# A minibinder against a Paracoccus DUF192 protein

The target was a DUF192 domain-containing protein from Paracoccus, possibly a single domain of it. Its site consisted mostly of loops, presenting prolines, exposed backbone, a tryptophan and scattered charges.

Target sequence: MPLRSVVAGAMLPLALSAGAAAAQDNCAPGHAILTTPTGAQSVFTVEIAADPAARAQGLMGRRQLLRSHGMLFVYETPQPAGFWMKNTLIPLDMLFFDQRGVLRHVHPQAQPHDLTIVPGAAPGDPDPDRLLVLELAGGEAARRGLVPGTTLRHPSVPRATAAAPCD

Starting 68-residue binder: MKKKLKVIIEIEPLEGFEDDKEFEEAKKNIVKLVKNYIPYFNKKYKENSEREFEVGNFRVKLKFYYEE

In silico complex, binder last:
Amino acid sequence: MPLRSVVAGAMLPLALSAGAAAAQDNCAPGHAILTTPTGAQSVFTVEIAADPAARAQGLMGRRQLLRSHGMLFVYETPQPAGFWMKNTLIPLDMLFFDQRGVLRHVHPQAQPHDLTIVPGAAPGDPDPDRLLVLELAGGEAARRGLVPGTTLRHPSVPRATAAAPCD
Amino acid sequence: MKKKLKVIIEIEPLEGFEDDKEFEEAKKNIVKLVKNYIPYFNKKYKENSEREFEVGNFRVKLKFYYEE
Repeated sequence: MPLRSVVAGAMLPLALSAGAAAAQDNCAPGHAILTTPTGAQSVFTVEIAADPAARAQGLMGRRQLLRSHGMLFVYETPQPAGFWMKNTLIPLDMLFFDQRGVLRHVHPQAQPHDLTIVPGAAPGDPDPDRLLVLELAGGEAARRGLVPGTTLRHPSVPRATAAAPCD
Repeated sequence: MKKKLKVIIEIEPLEGFEDDKEFEEAKKNIVKLVKNYIPYFNKKYKENSEREFEVGNFRVKLKFYYEE
């Protein structure tokens, strides 16, 4: 007696591919990943200024900076930071991070050619030391909700102290 | 007990600096910034110490000497 099974494909396996790996999550030197205290993420393509000559040059002479681009300044040791807009042609937001990669102070809309020294710490901050500074196009910090407590994931943040370690 | 504190601020441009007006303005602002942080450094370092850091396009050396 042949049993005829009429179970025609009622159980299609749900072959949902894992979503494409985020290309920006590889913790490469060219990408800075910022996560706000509410969990919102922003990814910037960054140039690195990690020696005295590169830091002194910074973004001088640049006529534009794309909204998804920035420059990450990296110091050898935690230290007070002070930035200015000498020879800088476009408005910039300055984001000052401690050695954990935690955003401690935001200076929005630094104006071209302004020689006022921007301190890396607000008045009354008990710890003025900074290890990294991110410069973005003026207005981007506000647009992306980047506030103190935002964490930076980047290879330049020391693994031993990182709040958002690469791995 | 040590009774004197000497603080020395050395300010040096990191690159060529052609404009004396910019240098004098930067120097004034750097001194102001460093003075605001002296209490923090003094609390953190209670013995002869030296720190080197960058402000703008300047190298700053801050030296603390505790003397009789």

All structures and binding effects here were model predictions, and experiments might show otherwise. Each candidate was made from the working design, the best so far, and compared with it. Substituted residues belonged to the binder, and their contact partners to the target.

## The strand edge and neighboring loops

The first candidate combined V55→N and N57→S. In the binder's second strand, V55 lay against target G82 and I117; N57, in the following loop, touched and hydrogen-bonded to target A56 and W84. Computed binding went down sharply, and no reliable complex emerged. Either lost nonpolar packing or serine's shorter reach could have been responsible.

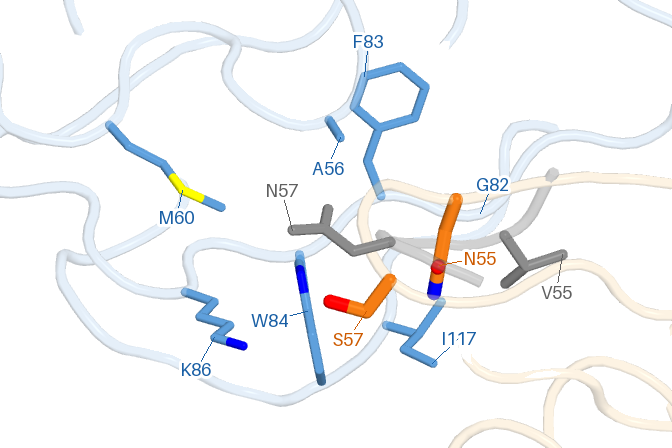
V55→N and N57→S near target A56, G82, W84 and I117, with old side chains gray, new ones orange and target residues blue. The close-ups each come from a single predicted structure, whose polar contacts are dashed; the text counts only contacts that most of the models share.

Next came E15→N, at a loop position with no steady partner, and E22→Q, at a first-helix residue that formed a salt bridge with target K86 and touched L115. Predicted binding hardly moved. Q22 kept the L115 contact and N15 grazed target A56, while the salt bridge and binder N57's hydrogen bond to W84 disappeared. Neither seemed essential.

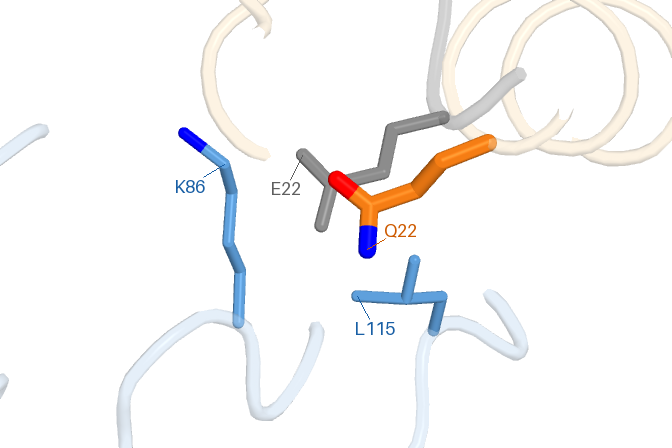
E22→Q beside target K86 and L115.

V55→K placed a long, charged side chain where valine met target G82 and I117. The candidate was a far poorer predicted binder and could not be placed with confidence. Both polar replacements tried here had fared badly, suggesting a need for a compact, nonpolar residue.

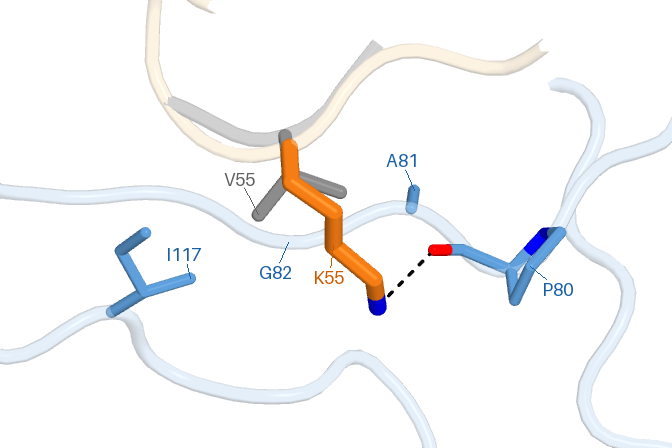
V55→K near target G82 and I117.

G56→A added a methyl group to a loop residue whose backbone hydrogen-bonded to that of target G82. This was predicted to strengthen binding, and it entered the working design. The alanine kept the bond and packed against target W84 and I117, while binder I30 also reached I117. The methyl probably filled a small hydrophobic gap.

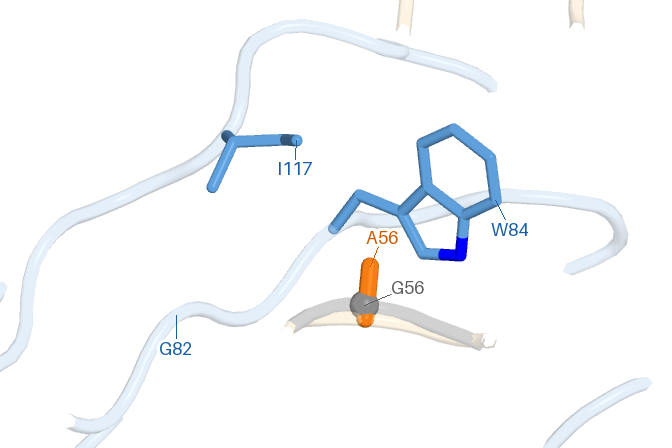
G56→A with target G82, W84 and I117.

## The helix face

Y37→K replaced a helix ring resting on target P80, A121 and P128, while F58→I replaced a third-strand ring resting on W84. The pair brought a large predicted loss. Neither new residue held a steady contact, and binder K44 lost its salt bridge to target D129. Stripping aromatic cover from both ends of the site may have loosened the whole interface.

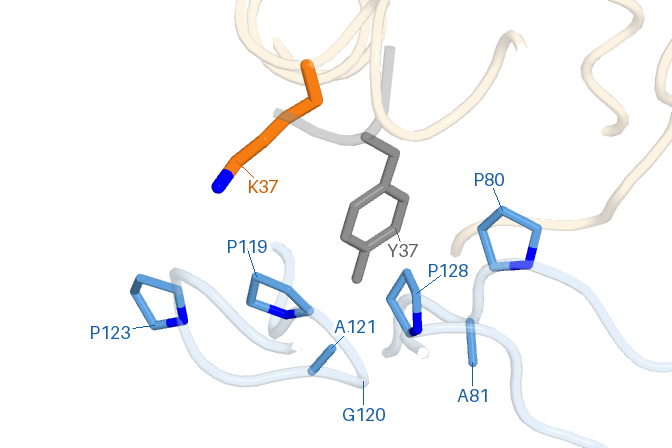
Y37→K near target P80, A121 and P128.

Another candidate exchanged the same tyrosine through Y37→W and added F53→Y, at a strand residue touching target Q79 and P80. The calculation rated it about even with the working design. Y53 preserved the phenylalanine's contacts, W37 touched only P80, and binder R51 let go of target P78 and D129. The larger rings apparently offered no net advantage.

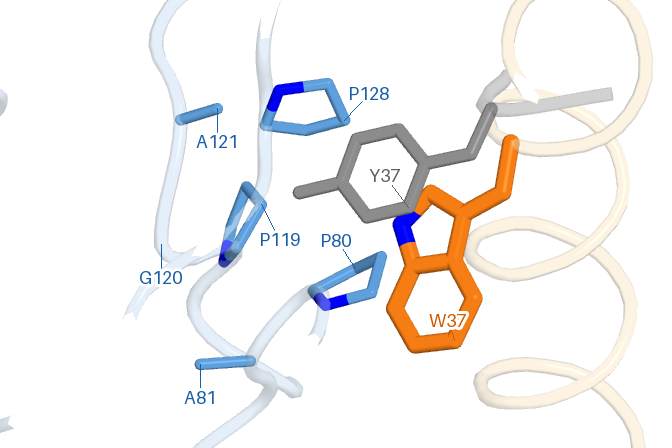
Y37→W near target P80, A121 and P128.

L33→F enlarged a helix residue touching target P119, and F53→Q removed the ring lying on Q79 and P80. Together they were favored by the calculation, and both were carried forward. F33 spread across target A81, G82, I117 and P119, while Q53 stayed on Q79 and hydrogen-bonded to the P80 backbone. Binder N29 gained a bond to the L115 backbone, and E15 replaced E22 as the partner of target K86. Broader packing and new hydrogen bonds were both plausible causes, so neither substitution could take sole credit.

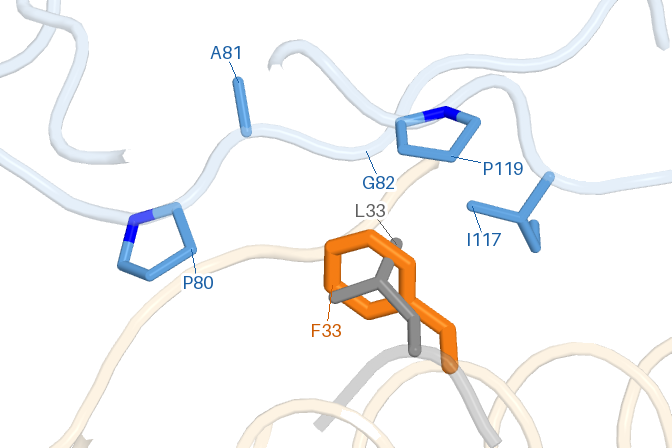
L33→F with target A81, G82, I117 and P119.

E25→R reversed the charge of a helix residue leaning on target L115. Computed binding stayed level. The arginine only brushed the leucine, suggesting that neither charge nor close contact mattered much here.

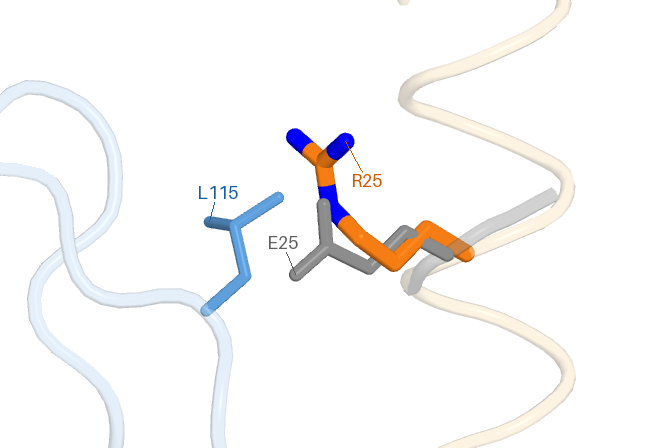
E25→R beside target L115.

That glutamate's contact with L115 was varied again through E25→F, alongside R51→F at a strand residue that by then just grazed target P78. There was no clear predicted gain or loss. F25 rested on L115, F51 found no steady partner, and binder F17 moved from W84 and K86 to target A56 and M60. Extra hydrophobic bulk at the rim seemed to add little.

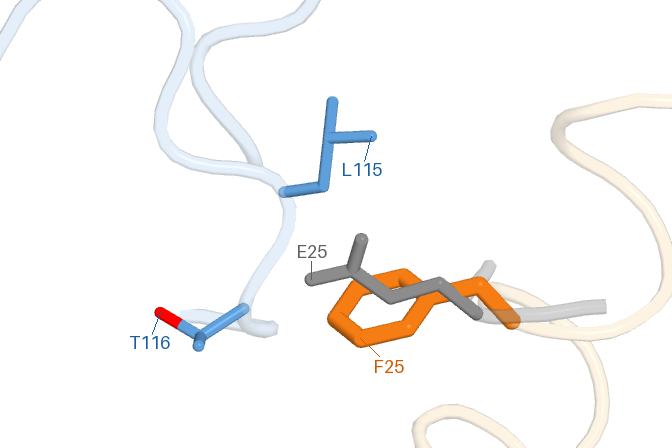
E25→F near target L115 and T116.

N29→S shortened a helix residue that bonded to the target's L115 backbone and touched I117; Y37→N removed the ring on P80 and P128. The candidate was an equally good predicted binder. S29 hydrogen-bonded to the backbones of both L115 and I117, while N37 scarcely reached P80. Unless serine compensated, the tyrosine was dispensable, which pointed to lysine's charge or F58→I as the source of the earlier predicted loss.

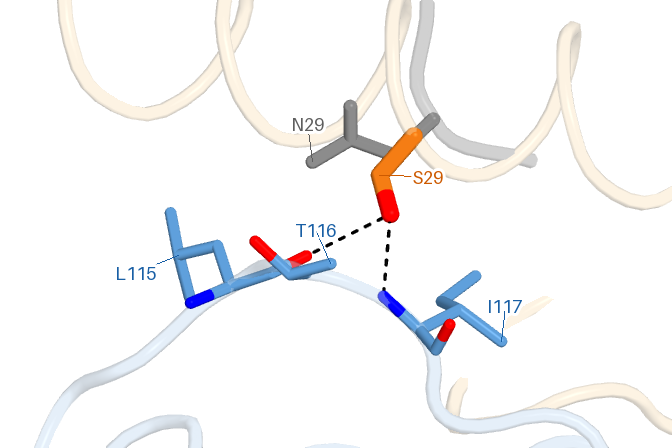
N29→S near target L115, T116 and I117.

## The flanks around target W84 and D129

E15→D trimmed the loop residue paired with target K86. Predicted binding was essentially unchanged. Aspartate retained the salt bridge, so the loop evidently accommodated a shorter reach.

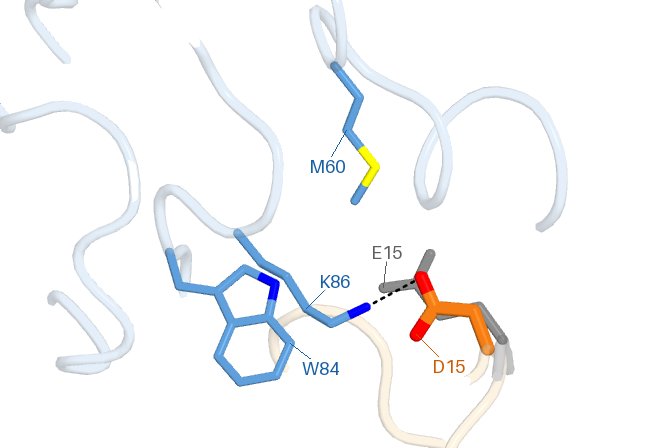
E15→D near target M60, W84 and K86.

Y40→I altered a helix residue that packed on target P80, P128 and D129 and hydrogen-bonded to the aspartate. The substitution was predicted to weaken binding. Isoleucine kept only P128, and binder Q53 lost its bond to the P80 backbone. Tyrosine probably suited this spot because its flat ring could cover prolines while its hydroxyl reached a carboxylate.

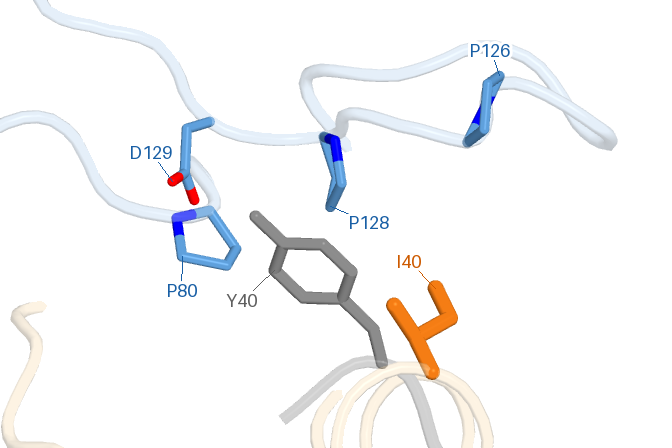
Y40→I with target P80, P128 and D129.

Two binder loops changed with F17→Y and A56→K. The phenylalanine lay on target W84 and K86; the alanine touched W84 and bonded to the G82 backbone. This combination was disfavored by the calculation. Y17 shifted to target A56, and K56 reached F83, W84 and the backbone of target R55 but gave up the G82 bond. Since a similar shift of F17 had been tolerated, lysine crowding a small space was the likelier cause.

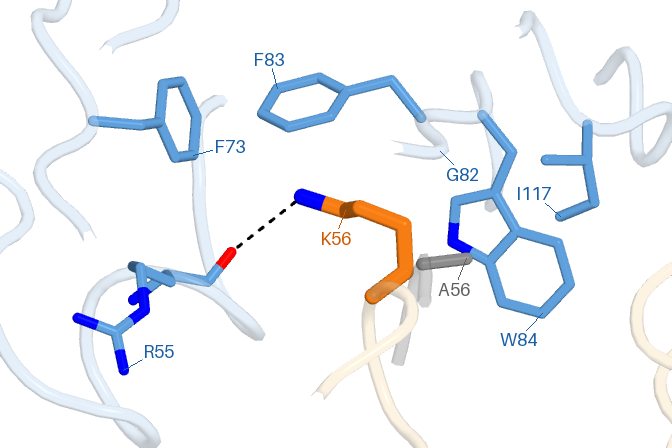
Binder A56→K near target R55, G82, F83 and W84.

N42→L changed a helix residue with no steady target contact. It came with N57→Q, lengthening an amide that touched target A56 and W84 and bonded to the A56 backbone. Computed binding went up, and both substitutions joined the working design. Q57 kept those contacts and restored a hydrogen bond to W84, while binder V55 and A56 regained contact with I117. Glutamine's reach may have helped, but so might leucine's greater helix propensity, although L42 stayed off the target.

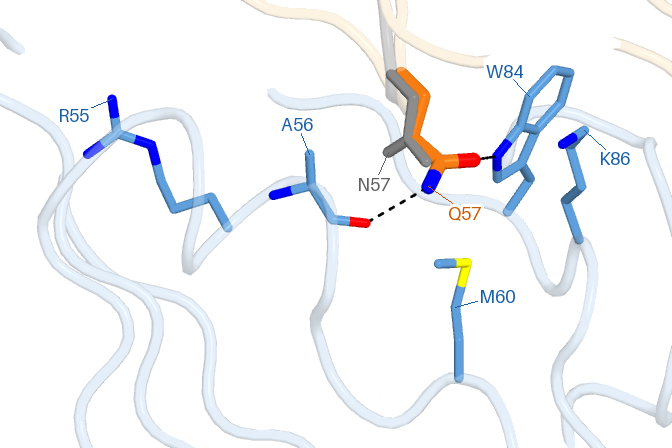
N57→Q with target A56 and W84.

K44→V removed the helix lysine's salt bridge to target D129, and Q53→N shortened the residue that touched Q79 and bonded to the P80 backbone. A steep predicted loss followed, with no dependable binding pose. Two polar anchors may have gone at once, though their separate costs remained unknown.

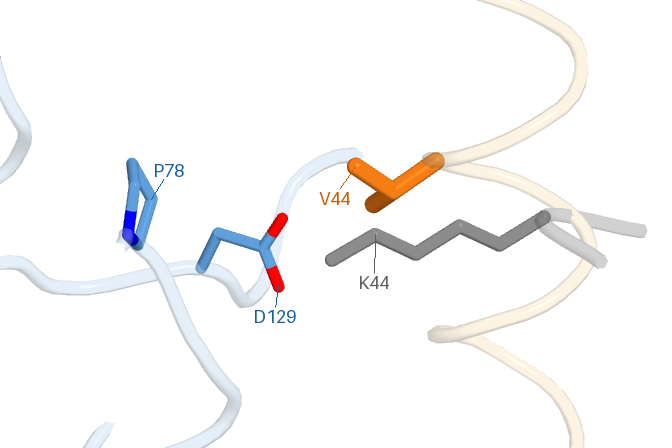
K44→V overlaid on the working design's pose, near target P78 and D129.

E22→W enlarged a residue in faint contact with target K86 and L115, while Y40→R replaced the tyrosine spanning P80, P128 and D129. The result was a poorer predicted binder. W22 packed on L115, and binder G16 and F17 left K86. R40 touched P128 and bonded to the target's D125 backbone but, like isoleucine, missed P80 and D129. That shared deficit was a likely cause, though the tryptophan may have contributed.

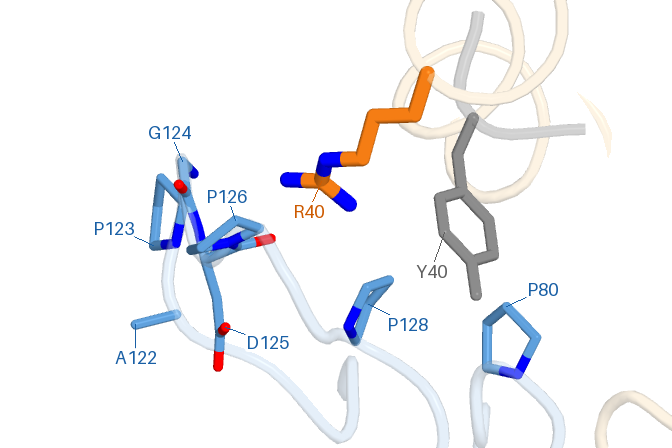
Y40→R near target P80, D125 and P128.

## The binder's third strand

Y65→K changed a residue that had no steady partner on the target. It left computed binding much as it was. The lysine also stayed clear, as expected for a position outside the interface.

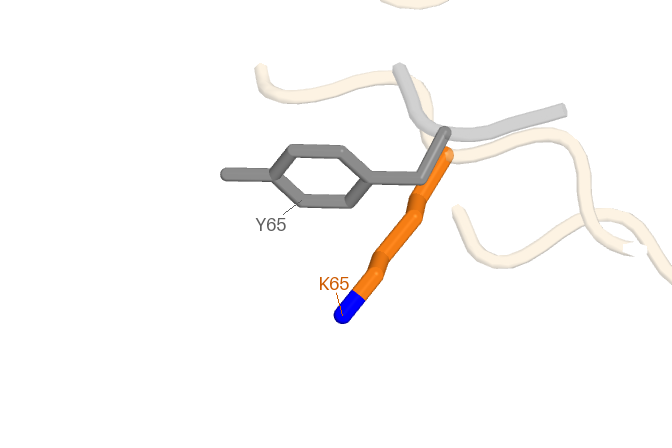
Y65→K, with no target residue close enough to be drawn.

## What the predictions favored

The best design carried L33→F, N42→L, F53→Q, G56→A and N57→Q. It was a far better predicted binder than the start, with a confidently modelled interface.

Final sequence: MKKKLKVIIEIEPLEGFEDDKEFEEAKKNIVKFVKNYIPYFLKKYKENSEREQEVAQFRVKLKFYYEE

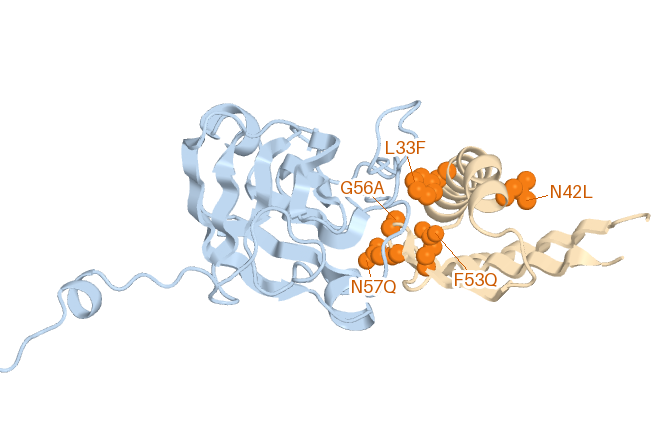
The final complex, with the target pale blue, the binder pale orange and side chains differing from the start as orange spheres.

At the center, the predictions favored nonpolar cover for target G82, W84 and I117: valine at binder position 55, a small alanine at 56 that preserved the backbone bond to G82, and a broad phenylalanine at 33. Binder F58 and Q57 also met W84, offering a ring and a long amide, although neither was tested alone.

On the proline-rich flank, the calculation preferred tyrosine at binder position 40. The best design also used K44 to pair with target D129 and Q53 to reach the P80 backbone. Binder positions 15, 25 and 65 were tolerant, and no particular salt bridge to target K86 seemed necessary. The changes to avoid, by these predictions, were polar residues at 55, probably a long charged residue at 56, loss of the tyrosine at 40, and the pairs Y37→K with F58→I and K44→V with Q53→N.